# Fitting a minibinder to a bacterial DUF433 protein

A phenylalanine sits in a loop of this target, a bacterial DUF433 domain-containing protein, between a histidine and a proline. Nearby, a helix presents a tyrosine, an aspartate and an arginine. Mutants of a 91-residue minibinder were compared at this site, each built on the best version so far, called the working design. All structures and binding effects here came from computer models, and none was measured.

Target sequence: METISPFVQSDPELLGGTPVFRGTRVPVRALLDYLAAGSTVDEFLDHFPTVTREQANGSLGQAMDLLVSHAHSG

Starting binder: MNMEEIDKIIEEIEKIVEEYAKKYKVELIGQYFDASIEGGELVLFVAVILLKPEKSKLGGDEEDVKRFHEDLKNFLQKNMPIPIKVIVALQ

Here is the predicted structure of the unmutated complex.
């Protein structure tokens, strides 16, 4: 187990350590930018074929859980 | 084709996208890449994120976005050594 996340990895030798979807070279940020542009997860997956639906939905779920958890603390 | 060659192609495309955005006065806010084997052939996916024309101060309009997309697509498909799919999204 080289990482604590099943969906995302960071490797200093890949894109300078930019977080990517595991097993891909696609930055997780790309999903955020697509959604902010009014696109859907389905459209994102069509345009980034190495990313799986589980990875996209899973990373979004984890991010939202963390956000909700932080809001409770604050 | 190895990953070093793909990285060089991506670097060239990044510069070309920037030049085309400047030419058509559309505001580039992101570009992303993925590569996948499609039917036994390596295909490069190029996603370009532009600011919606009504939010940009650069002066390009909706028609300029369309020309940007078509001209960029045509150029990359003619000049790159692998199949390219170009997508433009507006934010």
């Amino acid at each position: 187990m080289e990482t604590i996340s099943p969906f995302v990895q960071s490797d200093p030798e890949l894109l300078g350590g930019t977080p990517v979807f595991r097993g891909t070279r696609v930055p997780v940020r790309a999903l955020l930018d697509y959604l902010a542009a009014g696109s859907t997860v389905d459209e994102f997956l069509d345009h980034f074929p190495t990313v799986t639906r589980e990875q996209a939905n899973g990373s979004l779920g984890q991010a939202m859980d963390l956000l909700v958890s932080h809001a409770h603390s604050g | 084709m190895n990953m070093e060659e793909i990285d060089k192609i991506i670097e060239e495309i990044e510069k070309i996208v920037e030049e085309y955005a400047k030419k058509y006065k559309v505001e580039l806010i992101g570009q992303y890449f993925d590569a996948s084997i499609e039917g036994g052939e390596l295909v490069l996916f190029v996603a370009v994120i532009l600011l919606k024309p009504e939010k940009s101060k650069l002066g390009g309009d909706e028609e300029d976005v369309k020309r940007f997309h078509e001209d960029l697509k045509n150029f990359l498909q003619k000049n790159m050594p692998i199949p390219i799919k170009v997508i433009v999204a507006l934010q």

That phenylalanine is target F48. The starting binder covered it and its surroundings with three strands, while binder M3 and D7, on the first helix, met target R25.

## 1. M3Y and Y32N

The M3Y/Y32N mutant was expected to bind far less avidly than the starting design. Binder M3 had rested against target R25. Binder Y32, on the first strand, had lain across target P27, R29, A30 and F48 and hydrogen-bonded to D33. Asparagine probably could not span that patch, but the mutant had no reliable modelled position, and neither mutation was tested alone.

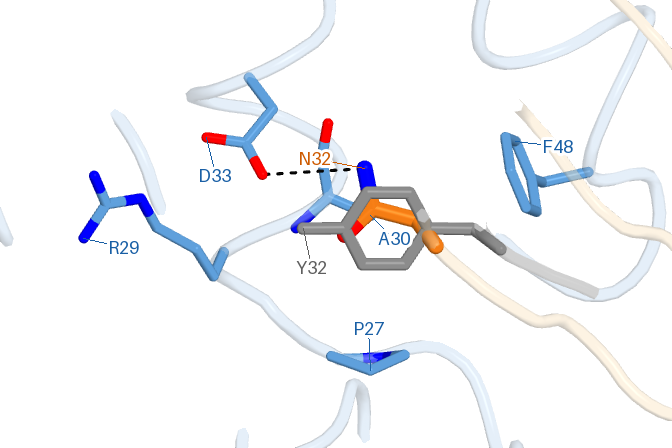
Y32N beside target P27, R29, A30, D33 and F48, with the old side chain gray, the new one orange and target residues blue. In every panel, a dashed line is a polar contact in that particular model; the text follows the consensus of the predictions, so the two can differ.

## 2. F33L and A47Y

With F33L and A47Y, the binder was predicted to bind much less readily. Binder F33 had only grazed target V26 and F48, whereas A47, on the second strand, had nestled against target Y34 and F48. A tyrosine may be too large for that space, though no dependable complex emerged to show it.

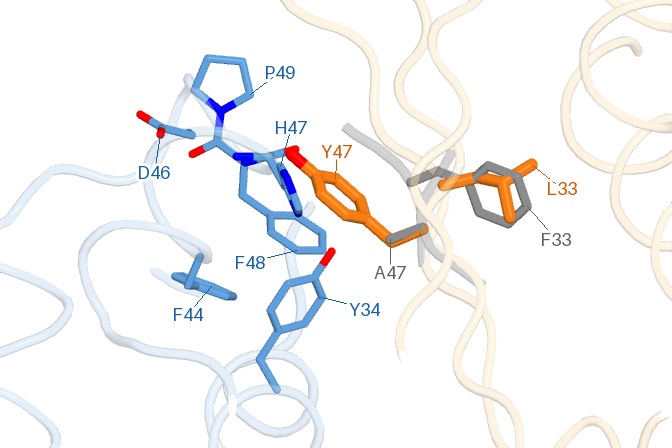
A47Y and F33L overlaid on the earlier design's pose, near target Y34, H47, F48 and P49.

## 3. F45L

Next came F45L, probably a looser binder than the working design according to the prediction. On the second strand, binder F45 had packed against target H47 and P49. Leucine kept the histidine contact but lost the proline, suggesting that it takes a broad ring to cover both.

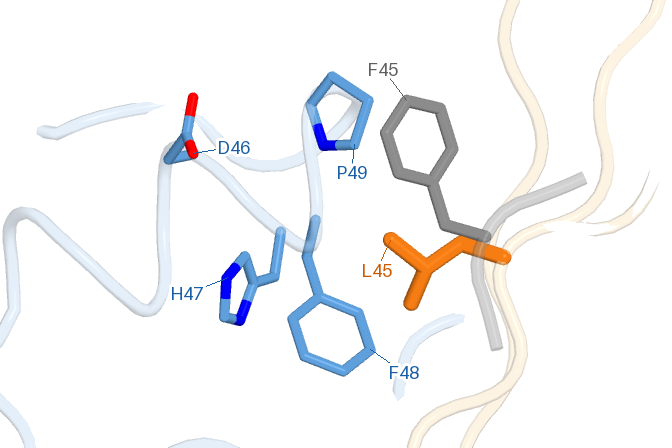
F45L beside target D46, H47, F48 and P49.

## 4. F33I and Q91H

The binder was altered by F33I and Q91H, and its predicted grip stayed about as it was. On the third strand, binder H91 lay against target Y34 and A37, where glutamine had met A36 and A37. Binder I33 brushed target R25 instead of V26 and F48.

Elsewhere, binder D34 traded its packing against target F48 and P49 for contact with R25, including a hydrogen bond to its backbone, and binder M3 lost hold of that arginine. Gains and losses may have cancelled. The starting design remained the working design.

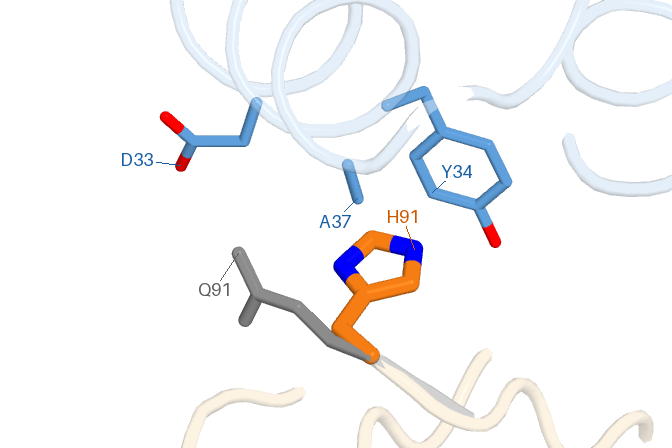
Q91H near target D33, Y34 and A37, with the old binder overlaid on the new pose.

## 5. G30R

The G30R mutant was expected to bind far more avidly than the working design. Glycine at this first-strand position had made no steady contact. Arginine formed a salt bridge with target D33 and lay against target R29, while binder I49 gained packing and Q91 a hydrogen bond with the same aspartate.

The new positive charge sat close to that of target R29, but the added interactions apparently outweighed any repulsion. G30R was carried forward.

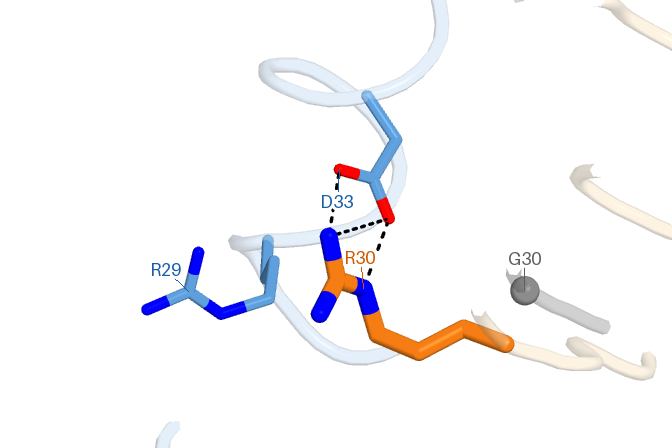
G30R beside target R29 and D33.

## 6. Y32S and I49V

Carrying Y32S and I49V, the binder was predicted to engage the target much less readily. Binder Y32 had covered the patch around target A30, and I49, on the second strand, had leaned on target D33 and Y34. Both mutations shortened side chains and plausibly left gaps, although the mutant could not be placed with confidence.

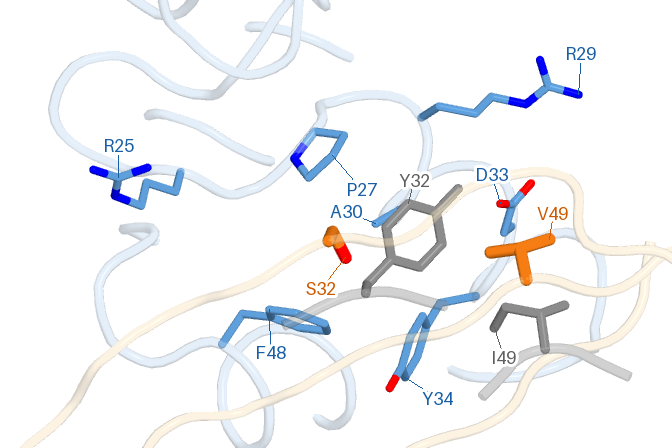
Y32S and I49V among target P27, R29, A30, D33, Y34 and F48.

## 7. D34R and A47F

For D34R with A47F, the forecast was far looser binding than the working design's. Binder D34, on the first strand, had fitted among target V26, F48, P49 and T50, hydrogen-bonding to the threonine's backbone and side chain. Arginine is longer and cannot accept hydrogen bonds as aspartate does, and a ring replacing binder A47 might crowd target Y34 and F48. With no trustworthy structure, either explanation remained possible.

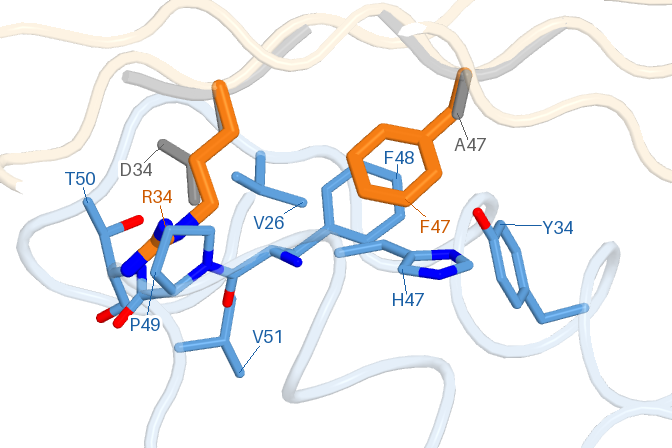
D34R and A47F overlaid on the earlier design's pose, near target V26, Y34, F48, P49 and T50.

## 8. D34L and L90M

The binder was changed by D34L and L90M, which greatly loosened its computed grip. Binder L90, on the third strand, had hardly reached target A37, so suspicion fell on D34L. Leucine is near aspartate's size but cannot reproduce its hydrogen bonds to target T50. This remained an inference, since the mutations came together and their modelled placement was uncertain.

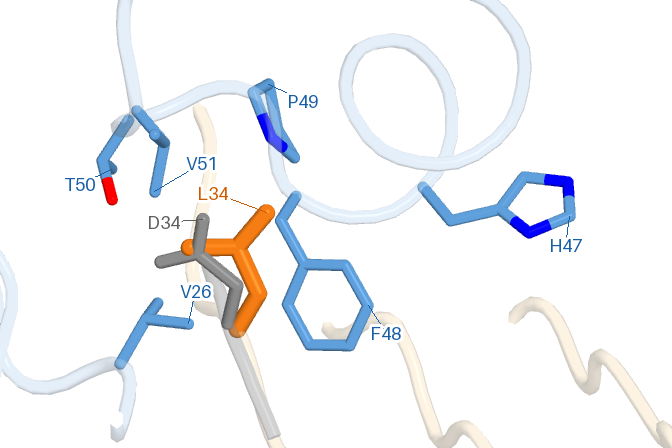
D34L overlaid on the earlier design's pose, near target V26, F48, P49 and T50.

## 9. A89P

The A89P mutant was expected to bind about as avidly as the working design. Binder A89, on the third strand, had skimmed target A37, and proline settled against target Y34 instead. Proline often disturbs strands, yet here it brought no clear cost or benefit, and it was not kept.

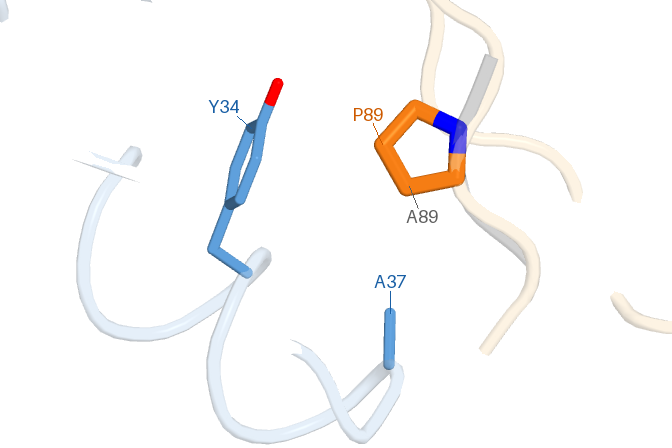
A89P beside target Y34 and A37.

## 10. S36A

With S36A, the binder was predicted to bind much as before. Serine and alanine at this first-strand position both rested on target P49, so the hydroxyl seemed to add little against the proline's nonpolar ring. The working design kept its serine.

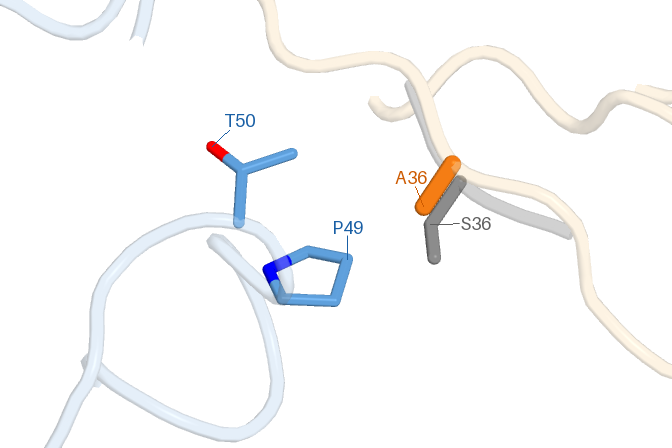
S36A beside target P49 and T50.

## 11. F45Y and I87F

Then came F45Y with I87F, probably far tighter than the working design according to the prediction. Binder Y45 met target H47 and P49, as phenylalanine had, and binder F87, on the third strand, met target H47, as isoleucine had.

The unchanged partners did not explain the gain. An aromatic ring may fit against histidine better than a branched chain does, but this mutant could not divide the credit. Both mutations joined G30R in the working design.

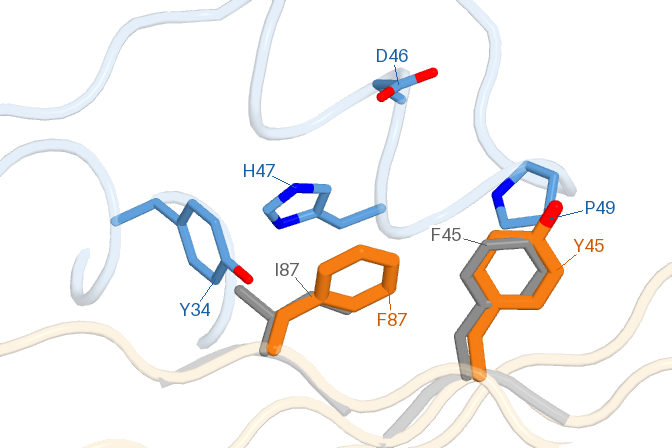
F45Y and I87F near target Y34, D46, H47 and P49.

## 12. Y32E

The binder was altered by Y32E, and its predicted grip weakened sharply. No convincing bound arrangement was found. The mutation removed the ring that had covered target P27, R29, A30 and F48, and replaced a hydrogen-bond donor to target D33 with a negative charge that would probably repel it. Here the loss could be traced to binder position 32 alone.

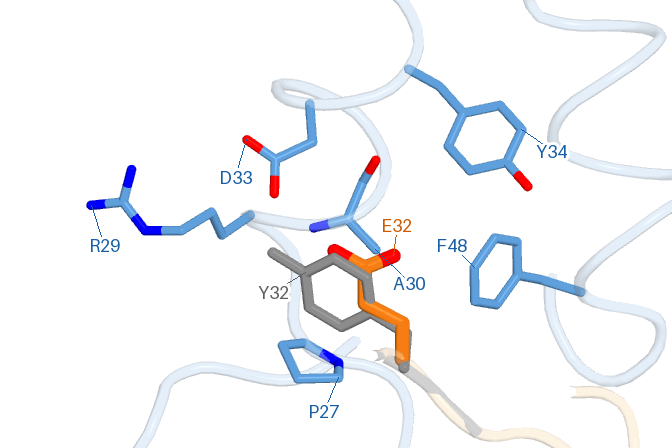
Y32E overlaid on the earlier design's pose, near target P27, R29, A30, D33 and F48.

## 13. I49N

The I49N mutant was expected to bind far less avidly than the working design. Isoleucine had pressed against target D33 and Y34, which asparagine scarcely reached, and binder Q91 lost its hydrogen bond to target D33. A polar amide appeared to be a poor substitute for hydrocarbon beside the target's tyrosine.

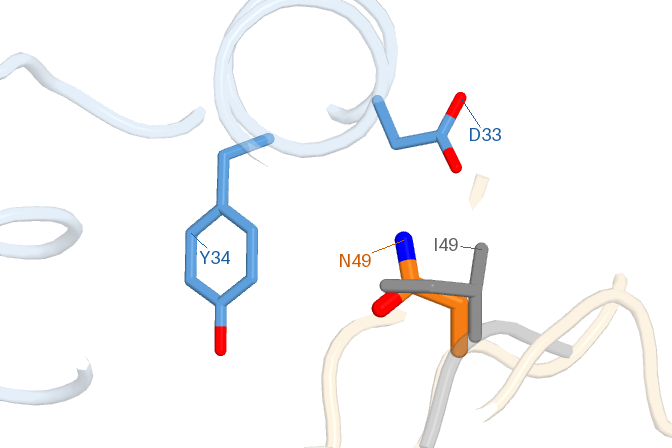
I49N beside target D33 and Y34.

## 14. Y45F and A47S

Given Y45F and A47S, the binder was predicted to bind about as readily as before. Binder F45 retained target H47 and P49, while S47 kept alanine's packing against target Y34 and F48 and added a hydrogen bond to that tyrosine. Unless the mutations offset each other, the hydroxyl of binder Y45 mattered little. Neither was adopted.

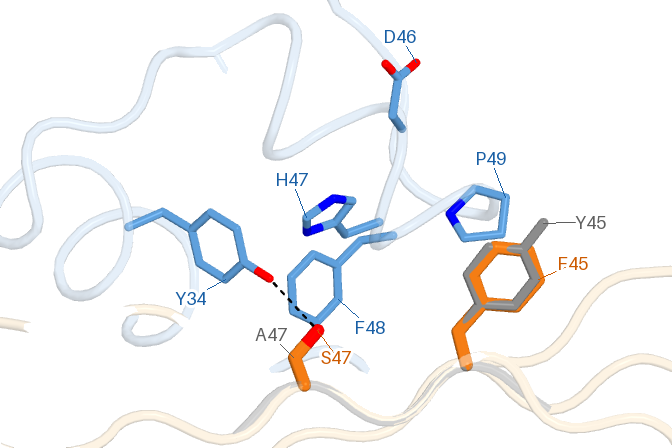
Y45F and A47S near target Y34, H47, F48 and P49.

## 15. A47S and K78N

For A47S with K78N, computed binding was probably indistinguishable from the working design's. Binder S47 again hydrogen-bonded to target Y34, while position 78, on the binder's second helix, made no lasting contact as either residue. The new bond may only have repaid the cost of taking serine's hydroxyl out of water. The pair was set aside.

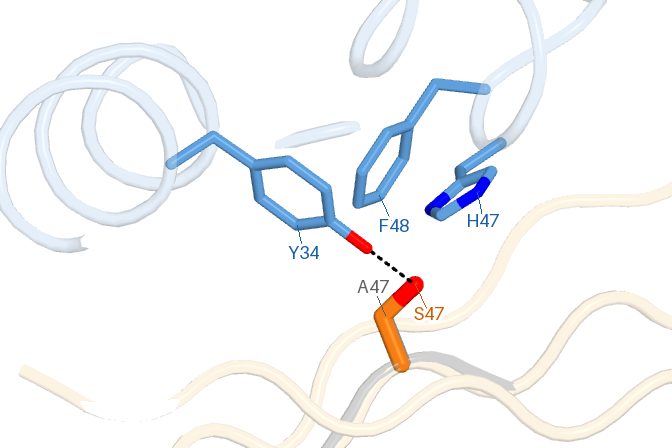
A47S beside target Y34, H47 and F48.

## 16. A35V and A89L

The binder was changed by A35V and A89L, leaving its modelled grip about the same. On the first strand, binder A35 had lightly touched target P49 and T50, and valine brushed only T50. Binder L89 packed against target Y34 and A37, where alanine had just grazed A37. As with proline, extra contact here brought no evident advantage, and neither mutation was kept.

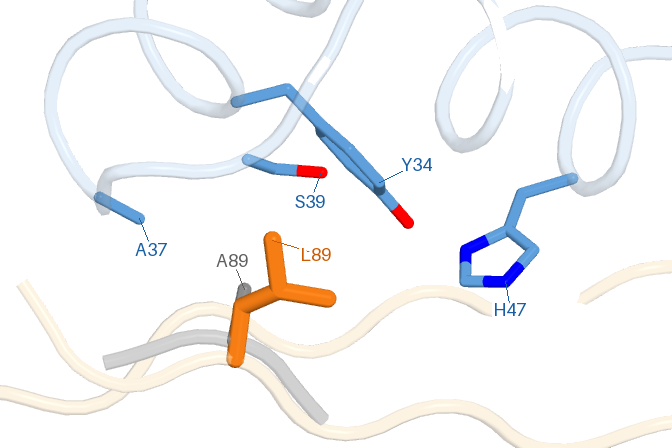
A89L near target Y34, A37, S39 and H47.

## 17. Y32S and I49V

The Y32S/I49V mutant, now built on the design containing Y45 and F87, was expected to bind far less avidly than that design. Binder S32 held on to target F48 but lost P27, R29, A30 and D33, hydrogen bond included. Binder V49 kept target D33 but lost Y34. Added packing between binder R30 and target D33 evidently did not make up for the shorter side chains.

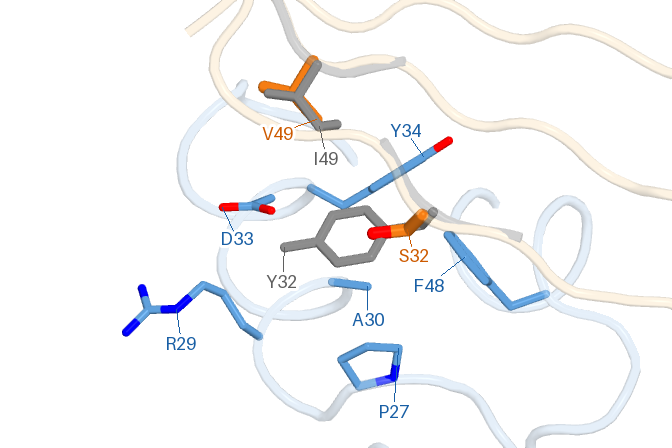
Y32S and I49V among target P27, R29, A30, D33, Y34 and F48.

## What this target wants from a binder

The best design carried G30R, F45Y and I87F. Its interface was modelled with confidence, and its predicted binding was far better than that of the starting design.

Final binder: MNMEEIDKIIEEIEKIVEEYAKKYKVELIRQYFDASIEGGELVLYVAVILLKPEKSKLGGDEEDVKRFHEDLKNFLQKNMPIPIKVFVALQ

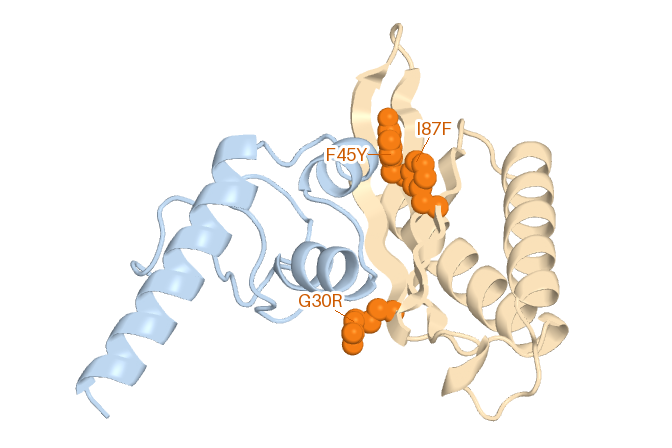
The final complex, with the target pale blue, the binder pale orange and the G30R, F45Y and I87F side chains as orange spheres.

Around target D33 and Y34, the predictions favored an arginine at binder position 30 for the salt bridge, a tyrosine at 32 for broad packing and a hydrogen bond, and a hydrophobic isoleucine at 49. Single mutations supported each of these choices.

Along the target loop holding F48, they favored aspartate at binder position 34, bonded to target T50, and a small alanine or serine at binder position 47, though this evidence came from paired mutations. Near target H47 and P49, they preferred an aromatic ring at binder position 45, with phenylalanine and tyrosine looking similar. That hinted at a useful role for binder F87, although I87F was never tested alone.

The predictions argued against giving the binder a short or acidic residue at 32, asparagine at 49 or leucine at 45 and, less certainly, against replacing D34 or putting a ring at 47. The mutations tried at binder positions 35, 36, 78 and 89 made little difference, even when they added contact.